# Substitutions in a nanobody against Veg protein

The target was the Veg protein of Bacillota.

Target sequence: MKPKTSIDSIRMKLDSHLGKRIKVRANEGRKRISVKEGILENTYPSIFVIRLDDESGRAVTWSYIDVLTDSVQIQFLEEAQEVSADS

Starting nanobody, numbered sequentially along its chain: EVQLVESGGGLVQPGGSLTLSCAASGFTVSDYDMAWYRQAPGKKRELVAYIDYGGPTIYMDSVKGRFTISRDNAKNSVYLQMNSLRAEDTAVYYCAKLVSGDTPIILYTKHYWGQGTLVTVSS

Co-folded model of the target and the binder:
Amino acid sequence: MKPKTSIDSIRMKLDSHLGKRIKVRANEGRKRISVKEGILENTYPSIFVIRLDDESGRAVTWSYIDVLTDSVQIQFLEEAQEVSADS
Amino acid sequence: EVQLVESGGGLVQPGGSLTLSCAASGFTVSDYDMAWYRQAPGKKRELVAYIDYGGPTIYMDSVKGRFTISRDNAKNSVYLQMNSLRAEDTAVYYCAKLVSGDTPIILYTKHYWGQGTLVTVSS
């Protein structure tokens, strides 16, 4: 815990979802929201890469800073399916 | 209760310097990520400088080399040293405590904001 930074924690959480579907909600300011959905293709030391689900097949990237500053929020779509069962 | 009180803003001429202070209470500054944001009229609030609880710092490109974020754990405070100020630096500056949050399905960062301090850079 002590040797980890917040960026390391974000990266490790994303690392555990490599190859899985995620949704990225980006706050562009002034109540503008963009949503991108795709496969988490790569996690690099400072950025991560999503391969979009659309027919473009384009990759888009964000930094872990974008998550840290709440400019970007990550939804883990496969965990949502598994956690919906409640006691 | 988390409280952040910014001070040190004011009117300064281009090329001048200011030091902003953020006094924190209700938590220990060295345990959390801290940041300075700014918001100019008609623009979105943007990150200016960030200091990780582990020490590393990050700056927006337009302020690199001019601004320095630091903290003083004895005073439980965070500072922003602003040098070579430009008209474009005019904004309300906010101190923020950043806390990573997650639910089982969402990874996000919660911000606790101060009230802001106005910096005006003009002739």
């Amino acid at each position: 815990m002590k040797p980890k930074t917040s960026i390391d924690s974000i990266r490790m959480k994303l690392d555990s979802h490599l190859g899985k579907r995620i949704k990225v909600r980006a706050n562009e300011g002034r109540k503008r929201i963009s949503v991108k959905e795709g496969i988490l293709e790569n996690t690099y030391p400072s950025i991560f890469v999503i391969r979009l689900d659309d027919e473009s097949g384009r990759a888009v990237t964000w930094s872990y800073i974008d998550v840290l500053t709440d400019s970007v929020q990550i939804q883990f779509l496969e965990e949502a399916q598994e956690v919906s069962a409640d006691s | 209760e988390v409280q952040l009180v910014e001070s040190g803003g004011g009117l300064v001429q281009p090329g001048g310097s200011l030091t902003l202070s953020c006094a924190a209470s209700g938590f220990t500054v060295s345990d959390y990520d801290m940041a300075w944001y700014r918001q100019a009229p008609g623009k979105k609030r943007e990150l200016v400088a960030y200091i990780d609880y582990g020490g590393p710092t990050i700056y927006m490109d337009s302020v690199k080399g001019r601004f320095t974020i630091s903290r003083d754990n004895a005073k439980n405070s965070v500072y922003l040293q602003m040098n070579s100020l430009r008209a474009e630096d005019t904004a309300v500056y906010y101190c923020a405590k950043l806390v990573s949050g997650d639910t089982p399905i969402i990874l996000y960062t919660k911000h606790y904001w101060g009230q802001g301090t106005l910096v005006t850079v003009s002739s």

All structures and changes in binding described here were predicted by a computational model, and none was measured.

Round 1. The substitution T109L, in the nanobody's CDR3 loop, was expected to reduce affinity relative to the starting design. It exchanged a small side chain bearing a hydroxyl for a larger hydrocarbon. Neither version could be placed reliably on the target, so no particular contact explained the decline.

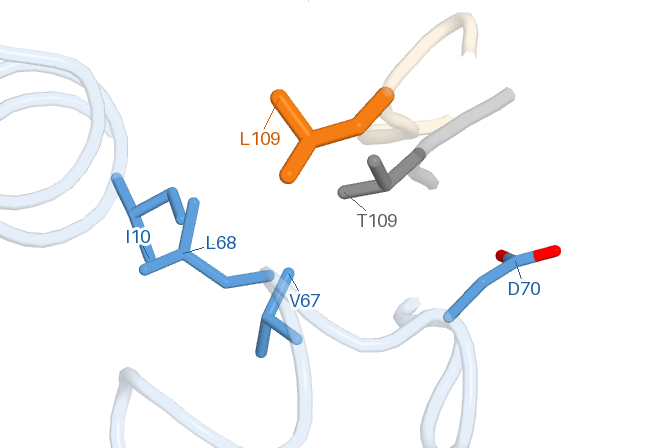
T109L, with the old side chain in gray, the new one in orange, and target residues Ile10, Val67, Leu68 and Asp70 in blue. Each close-up shows one of several predicted models, with close polar atoms joined by dashes; the description keeps to bonds found in a majority of the models.

Round 2. Pairing D52T in CDR2 with I106F in CDR3 lowered the predicted affinity. One substitution removed a negative charge and the other added an aromatic ring. The binding geometry remained uncertain, and their effects could not be separated.

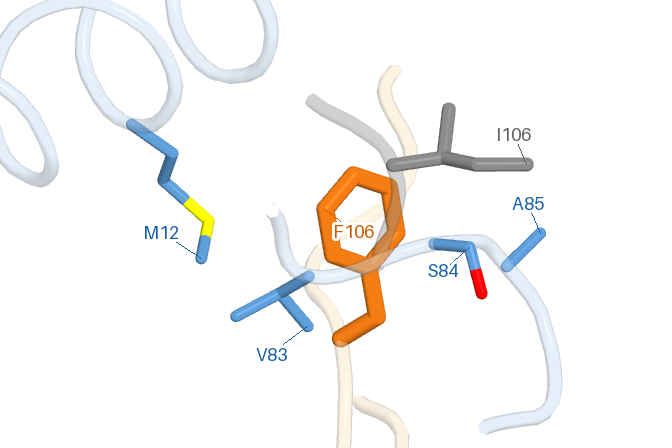
I106F, with the earlier nanobody superimposed on the new pose, near target residues Met12, Val83, Ser84 and Ala85.

Round 3. With Y53N in CDR2, binding was expected to weaken. A broad aromatic side chain gave way to a short amide, but without a dependable model of either complex the loss could not be traced to a contact.

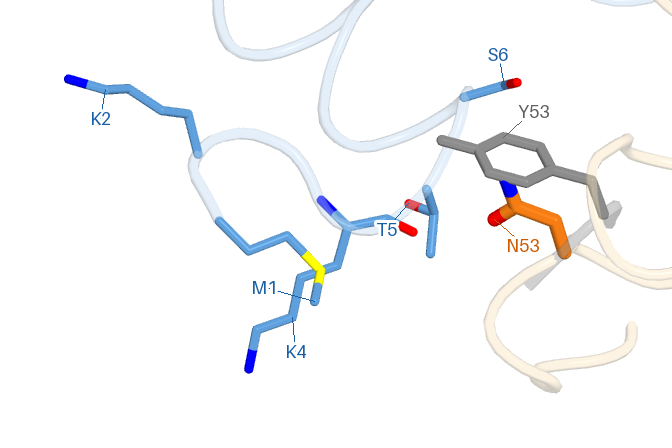
Y53N beside target residues Met1, Lys2, Lys4, Thr5 and Ser6.

Round 4. H111Y, in CDR3, was also expected to reduce affinity. Tyrosine offered a larger ring than histidine, yet the nanobody still had no well-defined position on the target.

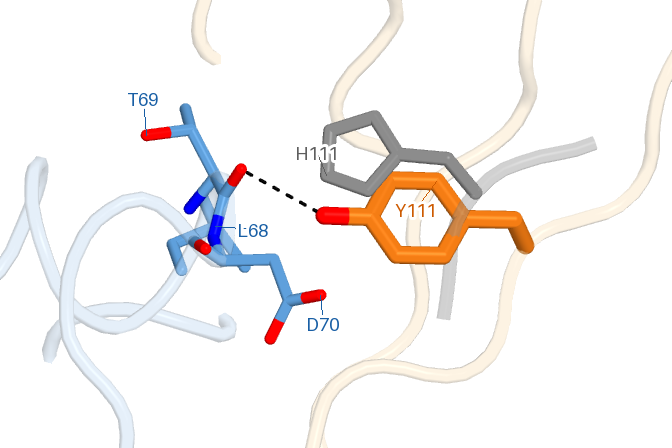
H111Y with target residues Leu68, Thr69 and Asp70.

Round 5. Predicted affinity fell with D33S in CDR1. Serine shortened the side chain and removed its charge. Whether either property mattered at the interface was unclear, because the arrangement of the two proteins was unresolved.

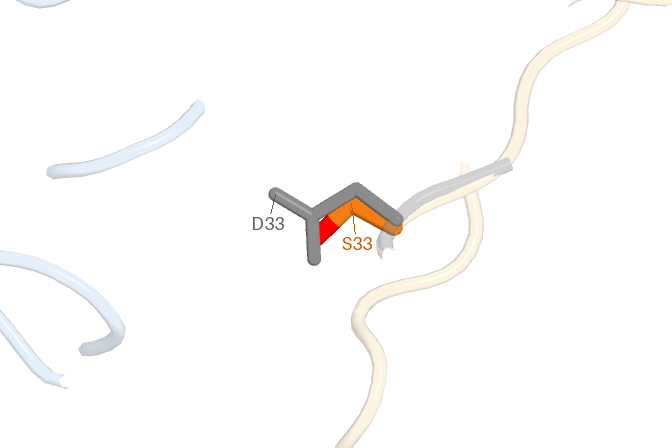
D33S, with the earlier nanobody overlaid on the new pose and no target residue close enough to draw.

Round 6. D33N, at the same CDR1 position, was expected to weaken binding. Asparagine kept roughly the shape of aspartate while neutralizing it, but again there were no trustworthy contacts to interpret. The starting sequence remained the best design so far.

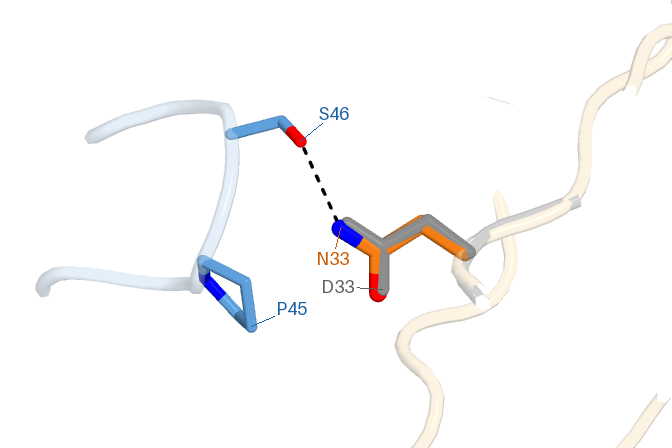
D33N near target residues Pro45 and Ser46, with the earlier nanobody overlaid on the new pose.

Round 7. For P104W in CDR3, the model predicted reduced affinity. Replacing proline with tryptophan generally frees the backbone and adds considerable bulk. Here it produced no convincing mode of binding, and the substitution was set aside.

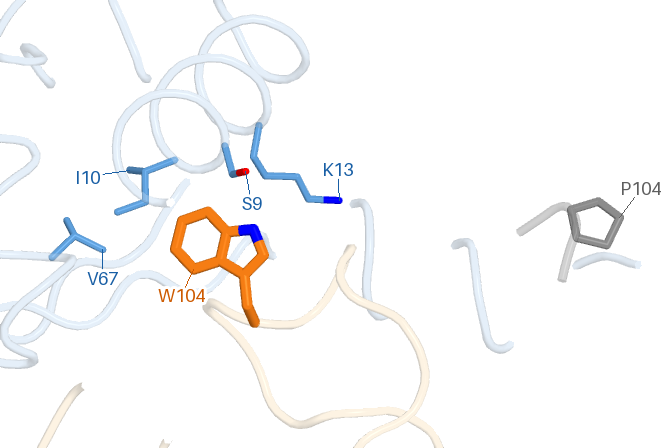
P104W with target residues Ser9, Ile10, Lys13 and Val67, the earlier nanobody superimposed on the new pose.

Round 8. S100L, in CDR3, was expected to enhance affinity greatly. The nanobody now took up a well-defined position, with its Leu100 resting against Ile10 in a helix of the target. Serine is small and polar and has little to offer an isoleucine, whereas leucine can cover it with a matching hydrocarbon surface. That hydrophobic contact plausibly helped to anchor the loop. The variant became the best design so far, and Leu100 was carried forward.

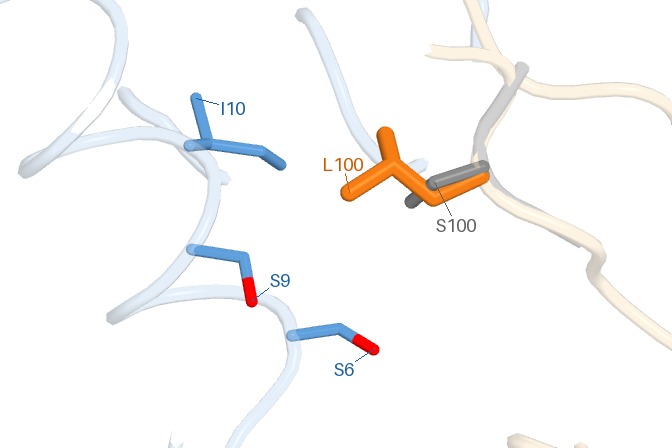
S100L beside target residues Ser6, Ser9 and Ile10.

Round 9. Y53F in CDR2 left the predicted affinity essentially unchanged. The nanobody's Tyr53 had lain against target Thr5 and made a hydrogen bond to the backbone of target Pro3. Phenylalanine, lacking the hydroxyl, lost that bond but lay along target Lys4, Thr5 and Ser6. Either the bond was worth little or the ring's contacts made up for it. Tyrosine was retained.

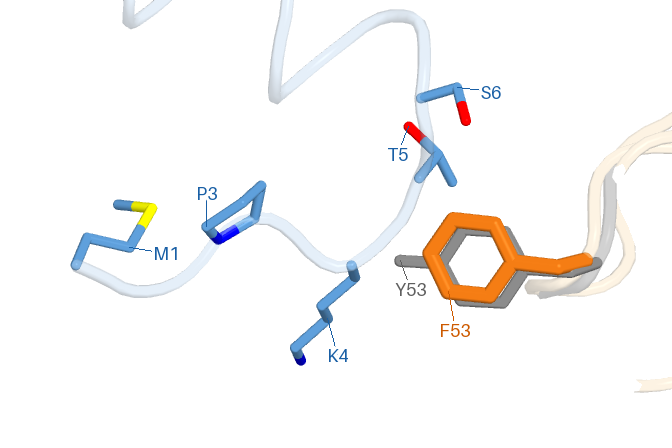
Y53F with target residues Met1, Pro3, Lys4, Thr5 and Ser6.

Round 10. A large drop in affinity was predicted for D52L in CDR2. The nanobody's Asp52 had touched target Thr5 and formed a hydrogen bond to the backbone of Ser6, where a target helix begins. Exposed backbone NH groups at the start of a helix are natural partners for a carboxylate. Leucine could accept no such bond, which may be why the complex lost its defined geometry. Aspartate stayed.

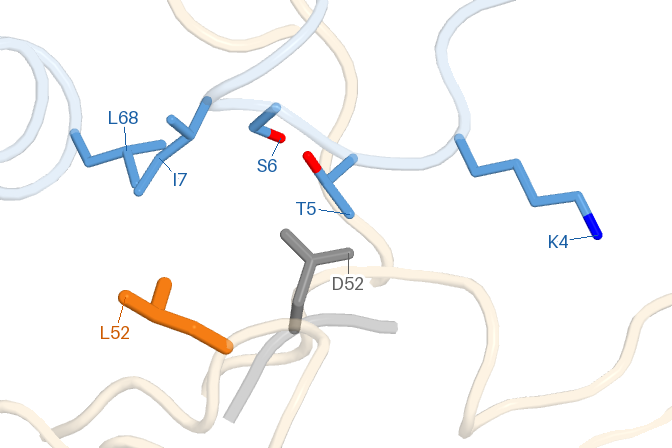
D52L among target residues Lys4, Thr5, Ser6, Ile7 and Leu68.

Round 11. T109I, in CDR3, was expected to reduce affinity sharply. The nanobody's Thr109 had formed hydrogen bonds to the backbone of target Val67 and Leu68 while nestling against the latter. Isoleucine touched both residues but bonded to neither. Elsewhere, nanobody Thr103 lost its backbone hydrogen bond to target Lys13, and nanobody Tyr108 parted from target Gln73, although nanobody Tyr50 gained contact with target Ile7. Since threonine and isoleucine both branch at the beta carbon, the missing hydroxyl and added bulk were the likely causes. Threonine was kept.

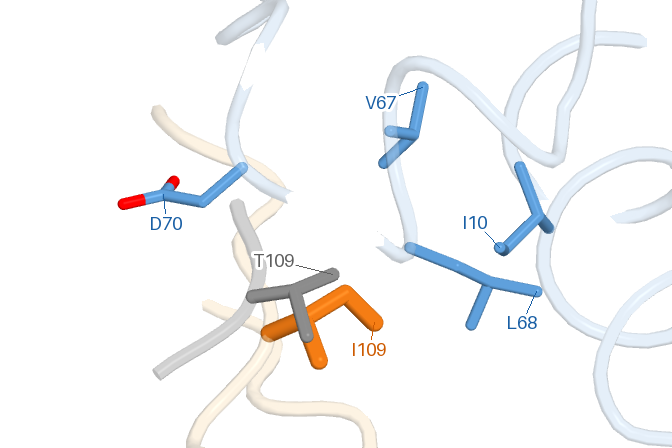
T109I with target residues Ile10, Val67, Leu68 and Asp70.

Round 12. Y32V in CDR1 was expected to make little difference to affinity. Neither tyrosine nor valine held a steady contact with the target, which probably explained why so large a change in shape was tolerated. It was not adopted.

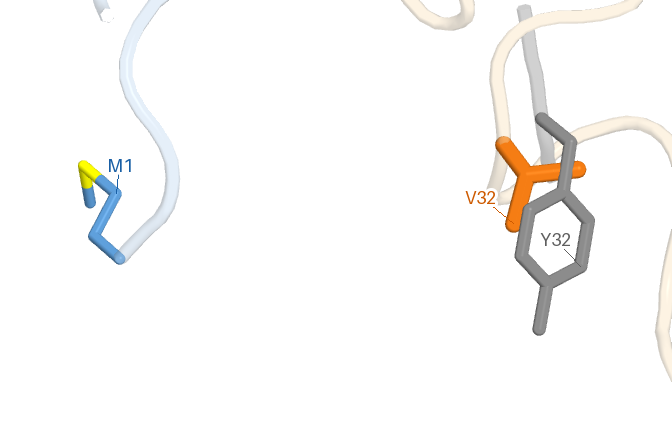
Y32V and target residue Met1.

Round 13. Together, D33H in CDR1 and L98F in CDR3 were expected to reduce affinity greatly. The nanobody's Asp33 had made a hydrogen bond to target Ser6, while its Leu98 had only grazed target Leu68. With rings at both positions, the model could no longer settle the nanobody on the target. Crowding was one possible cause, but neither substitution could be blamed individually, and both were dropped.

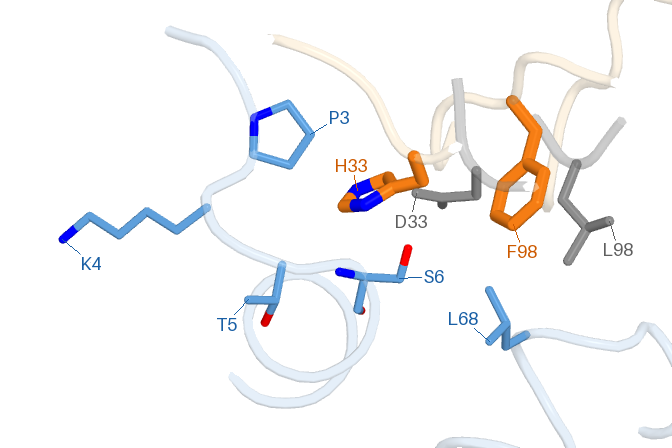
D33H and L98F with target residues Pro3, Lys4, Thr5, Ser6 and Leu68.

Round 14. The CDR3 pair L98I and L107H gave much weaker predicted binding, and the placement of the nanobody became unreliable. In contrast to its lightly engaged Leu98, its Leu107 had been seated among target Ile10, Lys13, Val67, Ile74 and Phe76, with a hydrogen bond between its backbone and that of Ile74. A polar imidazole would seem ill suited to this largely hydrophobic pocket, although a contribution from L98I could not be excluded. Both leucines remained.

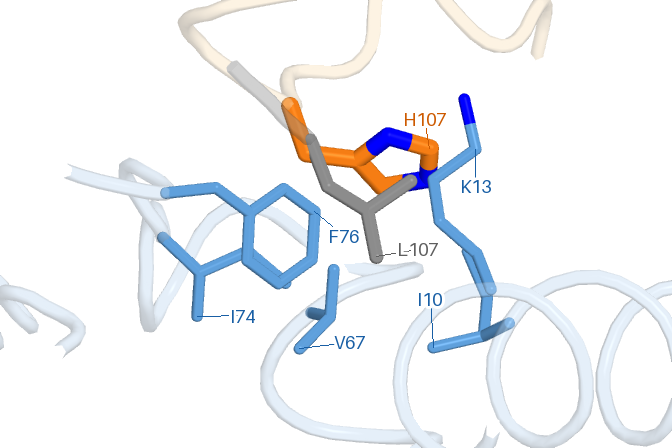
L107H among target residues Ile10, Lys13, Val67, Ile74 and Phe76.

Round 15. L107V alone, in CDR3, was expected to reduce affinity substantially. Valine preserved the backbone hydrogen bond to target Ile74 and the contact with Phe76, but no longer packed against the target's Ile10, Lys13, Val67 or Ile74. A new contact between nanobody Tyr50 and target Ile65 did not compensate. Hydrophobic character was apparently insufficient by itself, and the pocket seemed to require the reach of leucine as well. The best design so far was unchanged.

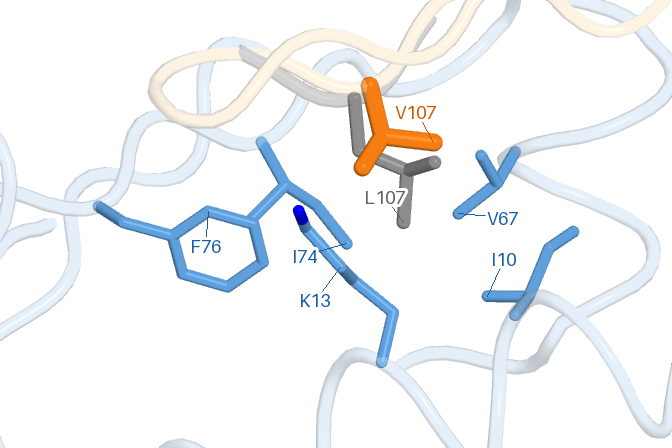
L107V with target residues Ile10, Lys13, Val67, Ile74 and Phe76.

Round 16. D33S in CDR1, now made alongside Leu100, had no appreciable effect on predicted affinity. Serine formed a hydrogen bond to target Ser6, as aspartate had, suggesting that this contact did not require a charge. The same substitution had been unfavorable in round 5, so its effect appeared to depend on the rest of the design. The nanobody kept Asp33.

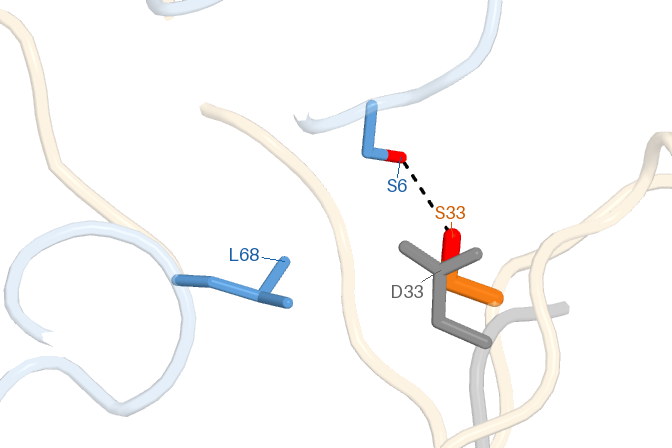
D33S beside target residues Ser6 and Leu68.

Round 17. A large gain in affinity was predicted for Y108R in CDR3. Tyrosine had leaned against target Gln73. Arginine maintained that contact and added a salt bridge to Asp70 in a target loop. Its long side chain can provide a packing surface while delivering a positive charge, and the charge pairing was the likeliest source of the gain. Nearby, nanobody Ile106 came into contact with target Gln75, while nanobody Thr109 lost its backbone hydrogen bond to target Asp70. Arg108 joined Leu100 in the best design so far.

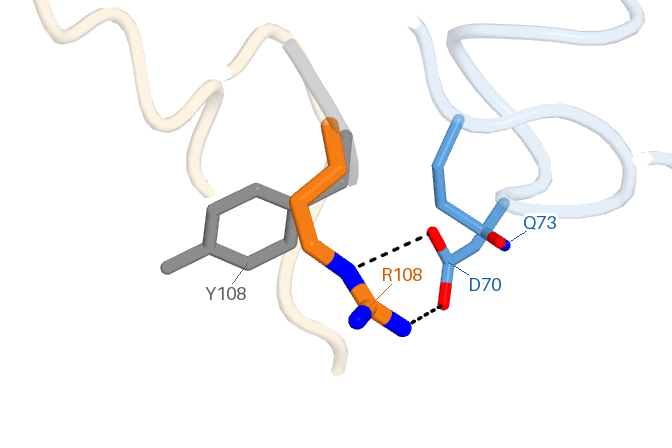
Y108R with target residues Asp70 and Gln73.

Round 18. D52Y and Y53T, neighbors in CDR2, were expected to reduce affinity severely. The nanobody's new Tyr52 still touched target Thr5 but lacked aspartate's hydrogen bond to the backbone of target Ser6. Its Thr53 made no lasting contact where tyrosine had covered both of those residues. The nanobody also shifted, separating its Leu47, Pro56 and Ile105 from target Thr69, Thr5 and Ala80, respectively. The result agreed with round 10 on the value of Asp52, but the share due to each substitution was unknown. Neither was kept.

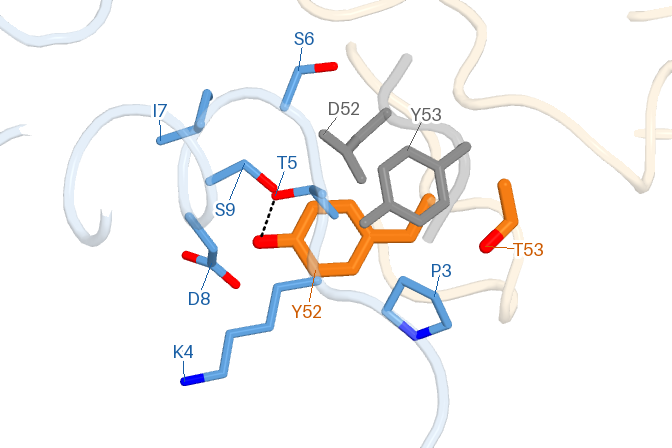
D52Y and Y53T alongside the target segment from Pro3 to Ser9.

Round 19. G101I and I105T, both in CDR3, were together expected to enhance affinity. Nanobody position 101 had no steady target contact as either glycine or isoleucine. At position 105, threonine preserved the backbone-to-backbone hydrogen bond with target Phe76 and gave up isoleucine's contact with target Ala80. Meanwhile, nanobody Thr109 regained its backbone hydrogen bond to target Asp70. The contacts at the substituted positions did not explain the gain. A change in the loop's preferred shape was possible, but neither substitution could be credited alone. Both were carried forward.

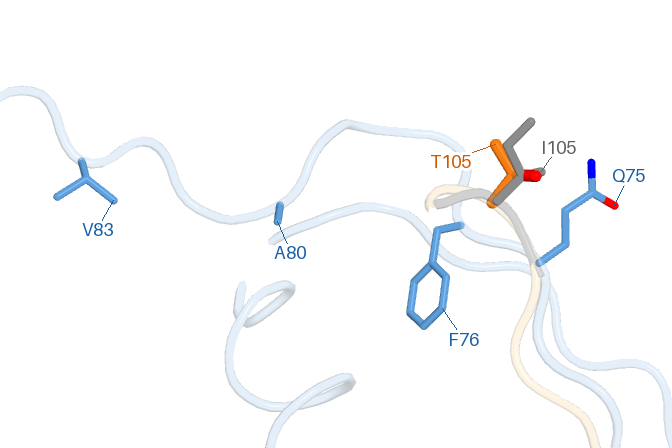
I105T near target residues Gln75, Phe76, Ala80 and Val83.

The best design overall came from round 19. It carried S100L, G101I, I105T and Y108R, had a confidently modelled interface, and was expected to bind far more strongly than the starting nanobody.

Final sequence: EVQLVESGGGLVQPGGSLTLSCAASGFTVSDYDMAWYRQAPGKKRELVAYIDYGGPTIYMDSVKGRFTISRDNAKNSVYLQMNSLRAEDTAVYYCAKLVLIDTPTILRTKHYWGQGTLVTVSS

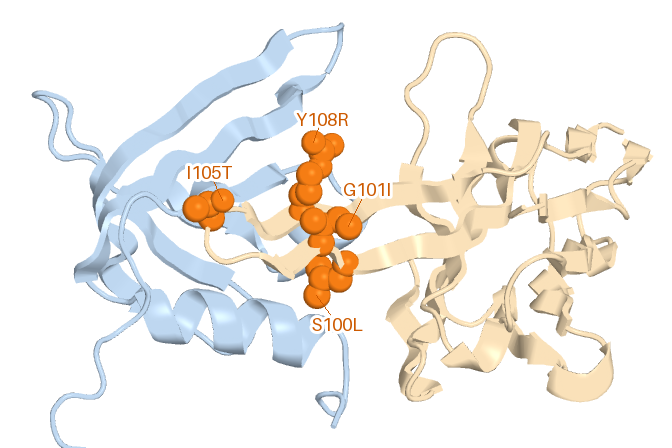
The final complex, with the target in pale blue, the nanobody in pale orange, and the side chains that differ from the start as orange spheres.

Against this target, the predictions favored a nanobody whose CDR3 combined hydrophobic fit with well-placed polar groups. Leucine suited position 100, where it covered target Ile10, and position 107, where it spanned the pocket between the target's helical residues and its Ile74 and Phe76. Arginine at 108 paired with target Asp70, and threonine at 109 supplied a hydroxyl for the backbone of target Val67 and Leu68. The loop's own backbone, at 105 and 107, bonded to a target strand. Isoleucine at 101 and threonine at 105 were supported only as a pair, and a salt bridge from nanobody Asp102 to target Lys13 was present but untested.

Near the target's amino terminus, the model preferred aspartate at nanobody position 52 to meet the backbone of target Ser6. It accepted either tyrosine or phenylalanine at 53 and, once Leu100 was present, either aspartate or serine as a small hydrogen-bonding residue at 33. The predictions argued against shortening the nanobody's Leu107 and against replacing its Asp52 or Thr109 with hydrocarbon side chains. Added hydrophobic surface was favored where it met a hydrophobic partner, and disfavored where it displaced a hydrogen bond to the target's backbone.